# Side-chain recognition between a minibinder and a bacterial VOC family protein

The starting design is a 66-residue minibinder with three helices, two of which lie against the strands and loops of its target, a bacterial VOC family protein.

Target sequence: MSDIYPFLAVDDVDAAVEFYAQAFGAIEEGERVRAPDGPQVAVLSIAGNRLGVATEAPELGTPSPQTLGATTVRISLDVDDPDTVAAQAVAAGAREMFPVADQPYGMRQGRVVDPFGHHWLIGRHL

Starting design: SEKVTKEELEALARNFAKVIERAMERGDKELASVYVHGILNIAAFGSNKKVQEEGKKFLKKLREMQ

Modelled complex:
């Protein structure tokens, strides 16, 4: 079986692991890999789906969206209760970009931007 | 504006090697795979032949796991 999972670039891996735990119930798997006082890599799981988090390296082509001022990816998180999950993300520090609502394309969905600039589409199919 | 240094990438690679070995010792092939690809990514960005060769060695070991 093939598997795909993103590695998100952030400016502060410690803060990101804490945020994703509080917002999305992320659980850290394995061991944090770090250089002393330098870059880190964490492996997380959200609802059984793997997610990597790594210190940004803009000079090597992996800026965080916060540093870049943009992103080319939206991460879709399908959950049973998008209203609650989006509210939890905002309470953890995300900014609500679009409130959760019934959308004309057959989803109840909203969009939040986390403190590192990554965009999350939080929804369920109607 | 902070830049990741060559020394920091090499330290990160050495620490990847340690966690790779521990994951393999536990038989956790999936986690070992994540870490092996981490060290290979460092090799690709850092142009460091020592890290590249270490990553290839671990990739071979990963493929030999049951």
């Amino acid at each position: 079986m093939s598997d795909i999972y993103p590695f998100l670039a952030v400016d502060d891996v410690d803060a990101a692991v804490e945020f994703y735990a509080q917002a999305f119930g992320a659980i850290e798997e394995g061991e944090r890999v770090r250089a002393p006082d330098g870059p880190q890599v964490a492996v997380l799981s959200i609802a059984g789906n793997r997610l990597g988090v790594a210190t940004e390296a803009p000079e090597l082509g992996t800026p965080s969206p916060q540093t870049l001022g943009a992103t080319t990816v939206r991460i879709s998180l399908d959950v049973d209760d998008p209203d609650t999950v989006a509210a939890q993300a905002v309470a953890a520090g995300a900014r609500e970009m679009f409130p959760v609502a019934d959308q004309p394309y057959g989803m109840r969905q909203g969009r939040v931007v986390d403190p590192f600039g990554h965009h999350w589409l939080i929804g369920r199919h109607l | 504006s902070e830049k990741v240094t060559k020394e920091e990438l090499e330290a990160l690679a050495r620490n990847f090697a340690k966690v790779i070995e521990r994951a393999m010792e536990r038989g956790d092939k999936e986690l070992a795979s994540v870490y092996v690809h981490g060290i290979l990514n460092i090799a690709a960005f850092g142009s460091n032949k020592k890290v590249q060769e270490e990553g290839k060695k671990f990739l071979k070991k990963l493929r030999e796991m049951q």

Along the binder's first helix, E8, A11, L12, F16 and V19 cover a stretch of the target from E31 to V41. Binder N15 hydrogen-bonds to the backbone of target R34, and binder R22 forms a salt bridge with target E31. The second helix contributes V34, Y35 and F45, while the binder's N-terminal loop rests beside target A57 and E59.

All structures and binding outcomes described here are computed predictions, not measurements. Each trial modifies the current lead, the best design up to that point.

## 1. V to E at position 4

Binder V4, in the N-terminal loop, rests against target A57 and makes a backbone hydrogen bond to target E59. Following its mutation to E, the complex is predicted to be much less stable. The variant has no reliable placement on the target. A likely reason is that glutamate removes a small nonpolar contact and brings negative charge close to target E59.

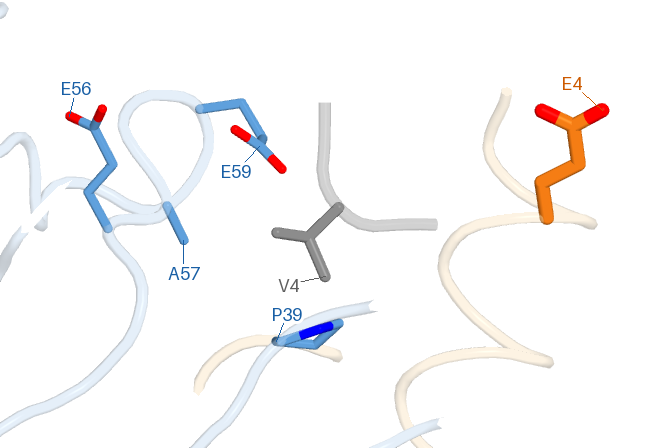
V to E at position 4, overlaid on the earlier pose near target A57 and E59, with the old side chain gray, the new one orange and target residues blue. Each close-up shows one of several predicted models, with close polar atoms joined by dashes; only those that persist from model to model count as bonds in the text.

## 2. E to A at position 8, V to F at 34, F to Q at 45

Binder E8 touches target P39, binder V34 meets target F7 and R50, and binder F45 lies on target L60. With all three mutated, the computed verdict is detrimental. The binding geometry becomes uncertain. Crowding at position 34 or lost packing at 8 or 45 could contribute, but this trial cannot separate them.

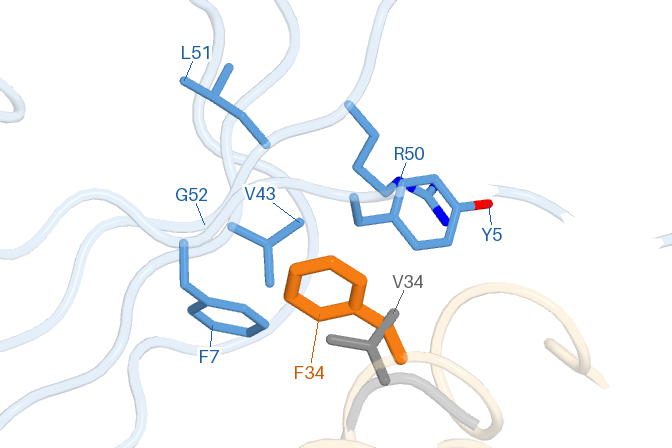
V to F at position 34, with target Y5, F7, V43 and R50.

## 3. V to H at position 4

Histidine replaces the valine that sits against target A57 and E59. In its presence, predicted binding appears greatly diminished, and no dependable bound arrangement emerges. Histidine is mostly neutral, so charge alone cannot explain both results at this position. The site seems to prefer a compact nonpolar side chain to a larger polar one.

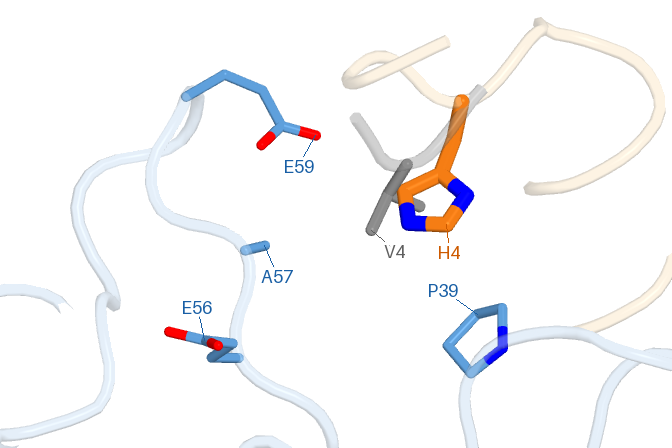
V to H at position 4, overlaid on the earlier pose near target P39, E56, A57 and E59.

## 4. V to E at position 19

Binder V19, on the first helix, contacts target E31 and V33. Placing E here should make binding weaker, according to the prediction. Its contacts cannot be assigned with confidence, but a carboxylate would plausibly repel target E31 and make a poor neighbour for the nonpolar target V33.

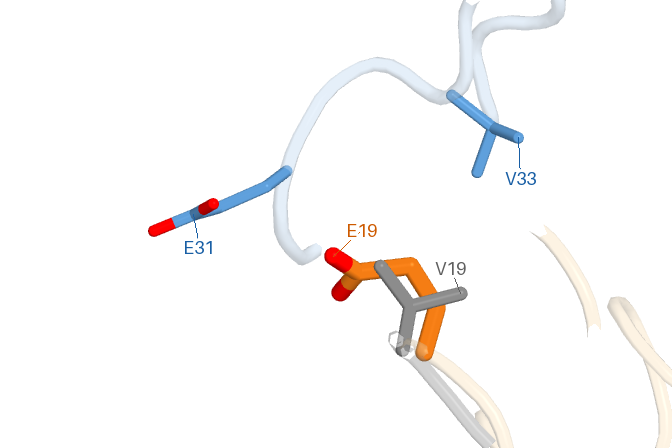
V to E at position 19, with target E31 and V33.

## 5. K to R at position 56

Binder K56 lies on the third helix and has no lasting contact with the target. Following mutation to R, the modelled complex is about equally stable. Arginine also stays clear of the target and preserves the charge, which probably explains the indifference. The mutation is not kept.

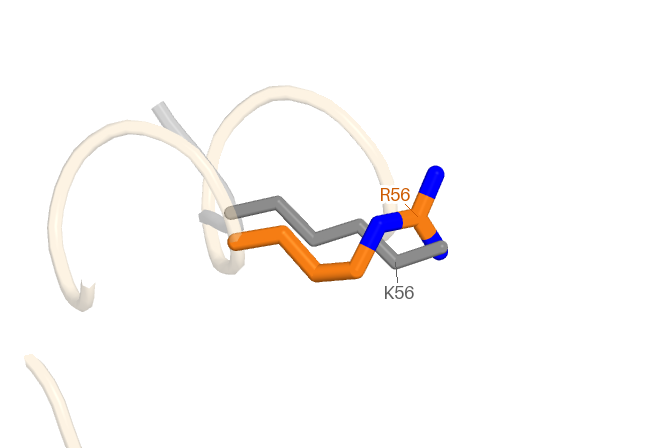
K to R at position 56, with no target residue near enough to draw.

## 6. E to P at position 8, E to L at 30, V to E at 34

Binder E8 contacts target P39, binder E30 only grazes target R50, and binder V34 lies against target F7 and R50. The predicted verdict on the triple mutation is strongly detrimental. No trustworthy pose remains. Proline may disturb the first helix, and glutamate may sit poorly beside the ring of target F7, although neither effect is isolated.

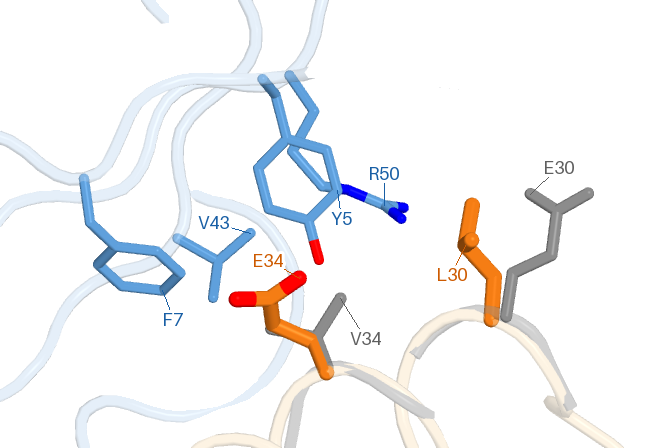
V to E at position 34 and E to L at position 30, overlaid on the earlier pose near target Y5, F7, V43 and R50.

## 7. K to F at position 3

Binder K3 lies along target E59. With F in its place, modelled binding appears sharply diminished, and the binder's position becomes uncertain. A flexible, positive lysine probably suits this acidic target loop better than an uncharged ring does, even without a defined salt bridge.

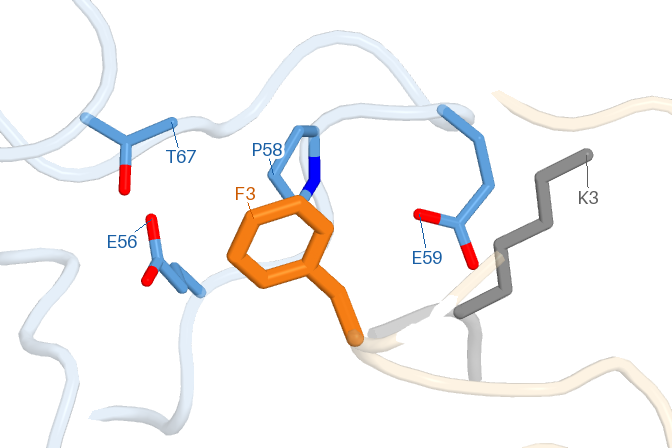
K to F at position 3, with target E56, P58, E59 and T67.

## 8. S to M at position 1

Binder S1, at the tip of the chain, makes no persistent contact with the target. Introducing M is predicted to make binding weaker. The variant cannot be placed reliably, and the starting contacts offer no explanation for the loss.

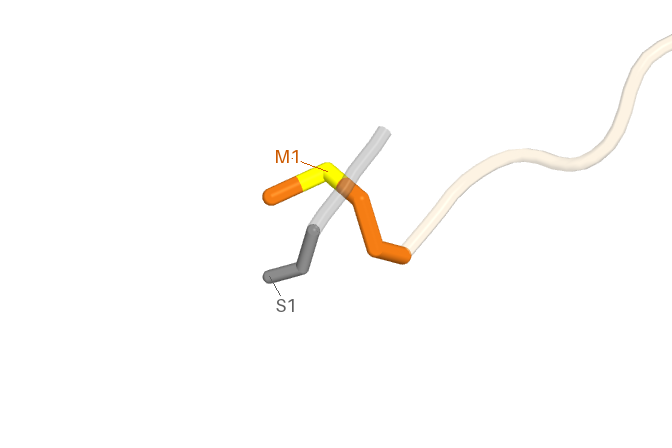
S to M at position 1, overlaid on the earlier pose, with no target residue near enough to draw.

## 9. V to L at position 34

Leucine adds one carbon to the binder side chain that meets target F7 and R50. Following this mutation, the complex is predicted to be less stable, with no well-defined pose. Both residues are nonpolar, so shape is the likely issue: the longer leucine may not fit where the second helix approaches the target's strands.

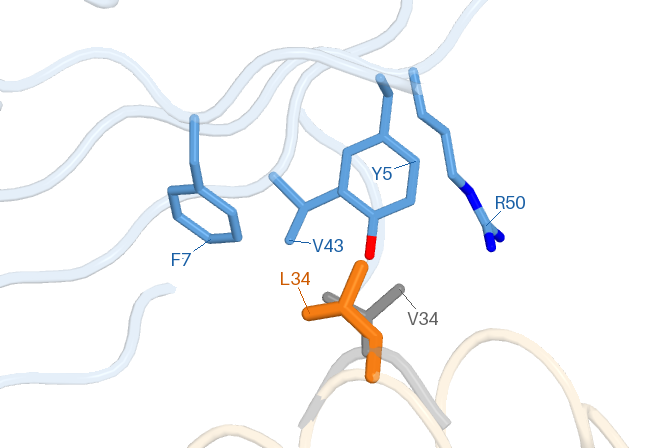
V to L at position 34, with target Y5, F7, V43 and R50.

## 10. E to M at position 8, E to Q at 54, R to E at 63

Binder E8 touches target P39, whereas E54 and R63, on the binder's third helix, have no regular partner on the target. The computed verdict on this combination is strongly detrimental. Its interface is too uncertain to interpret. All three mutations alter charge, and this trial alone cannot assign the loss to any of them.

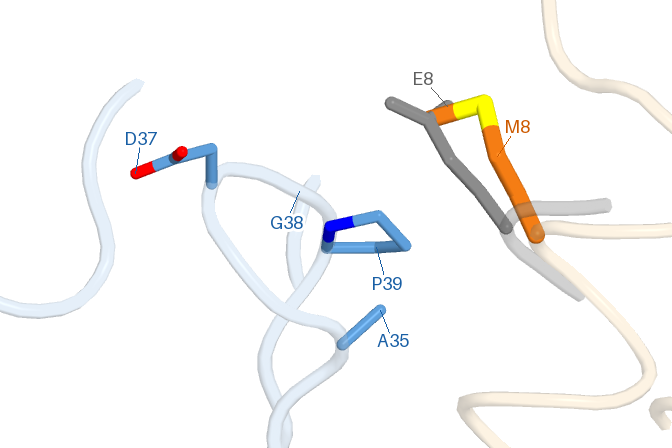
E to M at position 8, overlaid on the earlier pose near target A35, D37, G38 and P39.

## 11. E to M at position 8

Binder E8, beside target P39, now changes to M on its own. In the presence of this mutation, predicted binding appears enhanced, and the variant replaces the starting design as the current lead.

Binder M8 keeps the contact with target P39 and extends it to target G38. A flexible nonpolar chain probably lies across this glycine and proline more comfortably than a carboxylate, which prefers water. The loss in trial 10 therefore seems to involve one or both third-helix mutations, alone or in combination with M8.

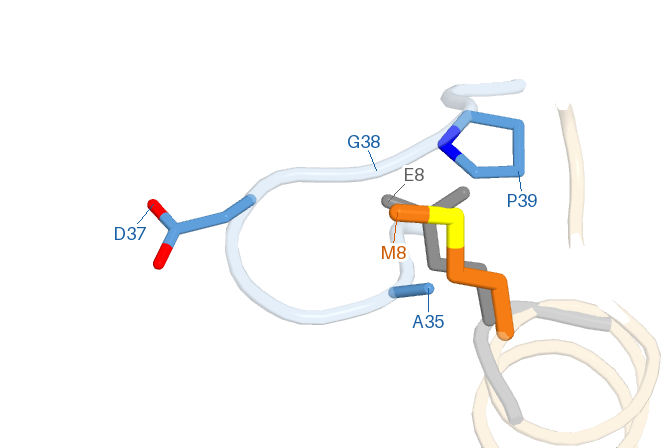
E to M at position 8, with target A35, D37, G38 and P39.

## 12. V to A at position 34

In the current lead, binder V34 rests against target R50. Shortening it to A is expected to make binding weaker.

Binder A34 touches target V43 as well as R50. Elsewhere, binder L9, L31 and F45 gain contacts with target L60, E29 and T62, respectively, while binder A11 loses target A35. The binder seems to settle differently around the smaller residue without achieving a better fit. With leucine also unfavorable, valine appears well matched to the available space.

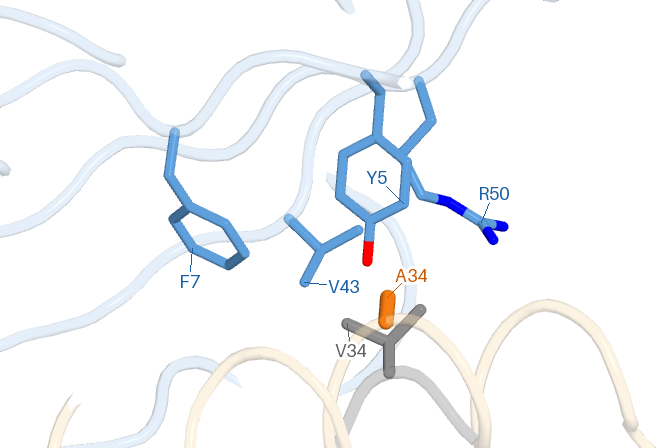
V to A at position 34, with target Y5, F7, V43 and R50.

## 13. M to L at position 8

Binder M8 lies across target G38 and P39. Following mutation to L, the modelled complex is far less stable and has no dependable geometry. Nonpolar character alone thus seems insufficient here. Unbranched methionine may follow a shallow surface that the shorter, branched leucine cannot.

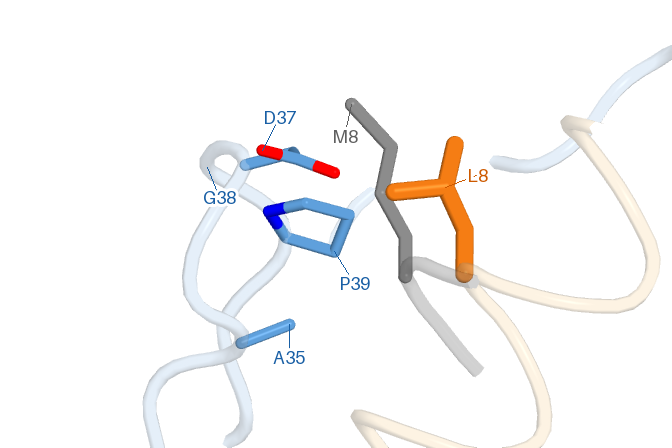
M to L at position 8, with target A35, D37, G38 and P39.

## 14. E to S at position 30

Binder E30, near the start of the second helix, makes only glancing contact with target R50. The predicted verdict on the S variant is strongly beneficial. It becomes the current lead, carrying both M8 and S30.

Binder S30 hydrogen-bonds to target R50, with both backbone and side-chain interactions. Glutamate might look like the natural partner for arginine, but opposite charges need suitable geometry to form a salt bridge. The short serine probably lets target R50 approach the helix closely enough for well-directed hydrogen bonds.

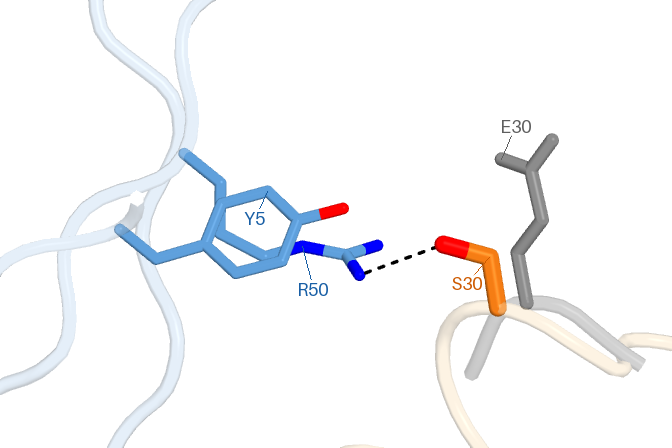
E to S at position 30, with target Y5 and R50.

## 15. E to K at position 2

Binder E2, in the N-terminal loop, has no consistent target contact. With its charge reversed by K, computed binding appears essentially unaffected. Binder K2 likewise finds no partner, probably because it faces solvent. Binder V34 gains a contact with target Y5 without evident benefit, and the current lead stands.

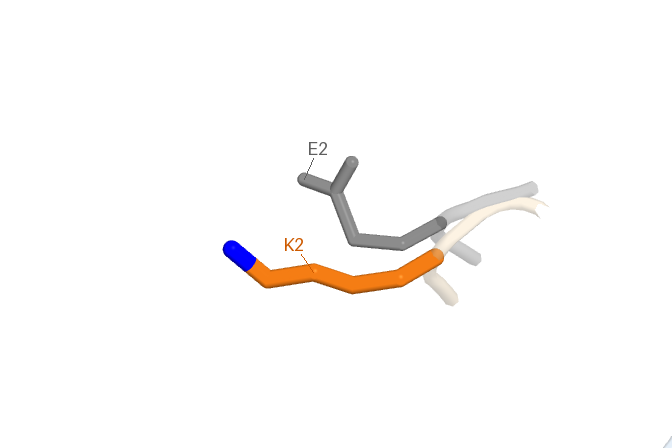
E to K at position 2, with no target residue near enough to draw.

## 16. I to L at position 39, F to M at 45, Q to E at 52

Binder F45 lies on target L60, while binder I39 and Q52, on the second and third helices, make no sustained target contact. Adding the three mutations is predicted to make binding tighter, and all three join the current lead.

Binder M45 retains target L60, and binder L39 and E52 remain outside the interface. The contact between binder V4 and target A57, which has lapsed in the preceding lead, returns. Methionine may adapt better to target L60, or the other mutations may adjust the binder's own helices. The gain can be credited only to the group.

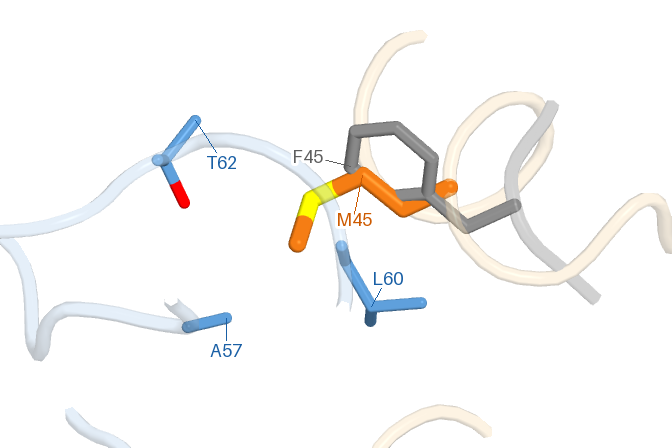
F to M at position 45, with target A57, L60 and T62.

## 17. L to F at position 12

Binder L12 sits in the middle of the first helix's contact face, against target V33, R34 and P39. Following mutation to F, the complex is predicted to be much less stable.

Binder F12 keeps those partners and adds target A35 and Q40. However, binder K3 and V4 lose their contacts with target E59 and A57, including the backbone hydrogen bond. The larger ring probably acts as a wedge, gaining local contact while lifting the N-terminal loop away.

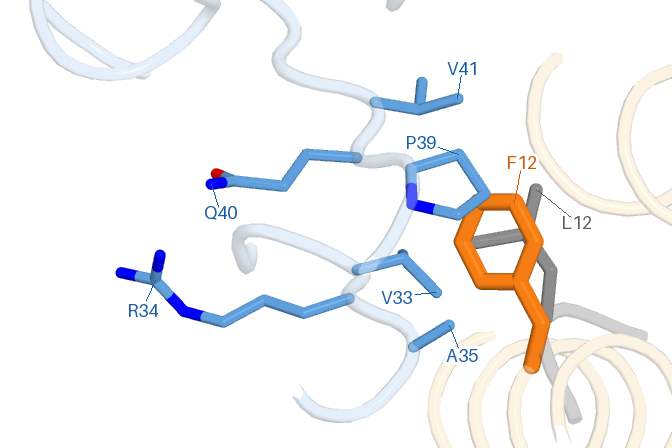
L to F at position 12, with target V33, R34, A35, P39, Q40 and V41.

## 18. S to Q at position 30

Binder S30 hydrogen-bonds to target R50. The computed verdict on the Q variant is detrimental, so serine stays. Binder Q30 loses the hydrogen bond and merely brushes target R50, as the original glutamate does. The similar behavior of these two longer side chains, one neutral and one charged, suggests that serine's advantage lies in its short reach.

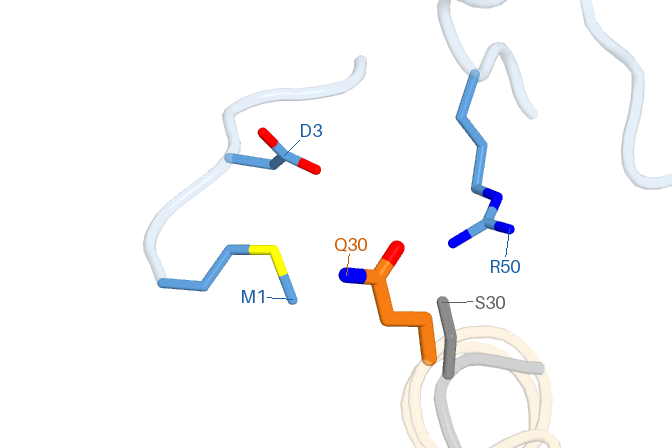
S to Q at position 30, with target M1, D3 and R50.

## The final design and the target's preferences

The best design overall is the lead from trial 16, which is predicted to bind far better than the starting design. It carries E to M at position 8, E to S at 30, I to L at 39, F to M at 45 and Q to E at 52, and its interface is modelled with confidence.

Final design: SEKVTKEMLEALARNFAKVIERAMERGDKSLASVYVHGLLNIAAMGSNKKVEEEGKKFLKKLREMQ

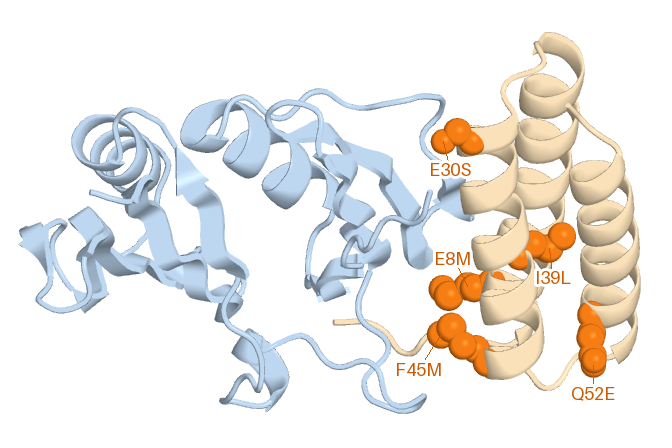
The final complex, with the target pale blue, the binder pale orange and the side chains that differ from the start shown as orange spheres.

The predictions favor a closely fitted nonpolar face on the binder's first helix. Flexible M8 covers target G38 and P39, while binder A11, L12, F16 and V19 cover the patch around target V33, A35 and V41. Binder N15, R22 and Y35 supply polar links to target R34 and E31, though no trial tests them.

On the second helix, the predictions favor a short hydrogen-bonding serine at position 30 for target R50, and valine at 34 against target Y5, F7 and R50. Binder L31 meets target V43, and either M or F at position 45 reaches target L60. The N-terminal loop does best with positive K3 and compact V4 beside target E59 and A57.

The modelled results argue against acidic residues at binder positions 4 and 19, rings at 3, 4 and 12, leucine at 8, long polar side chains at 30, and either enlarging or shrinking V34. Across this surface, they favor side chains sized to fit their own site while leaving the rest of the interface seated.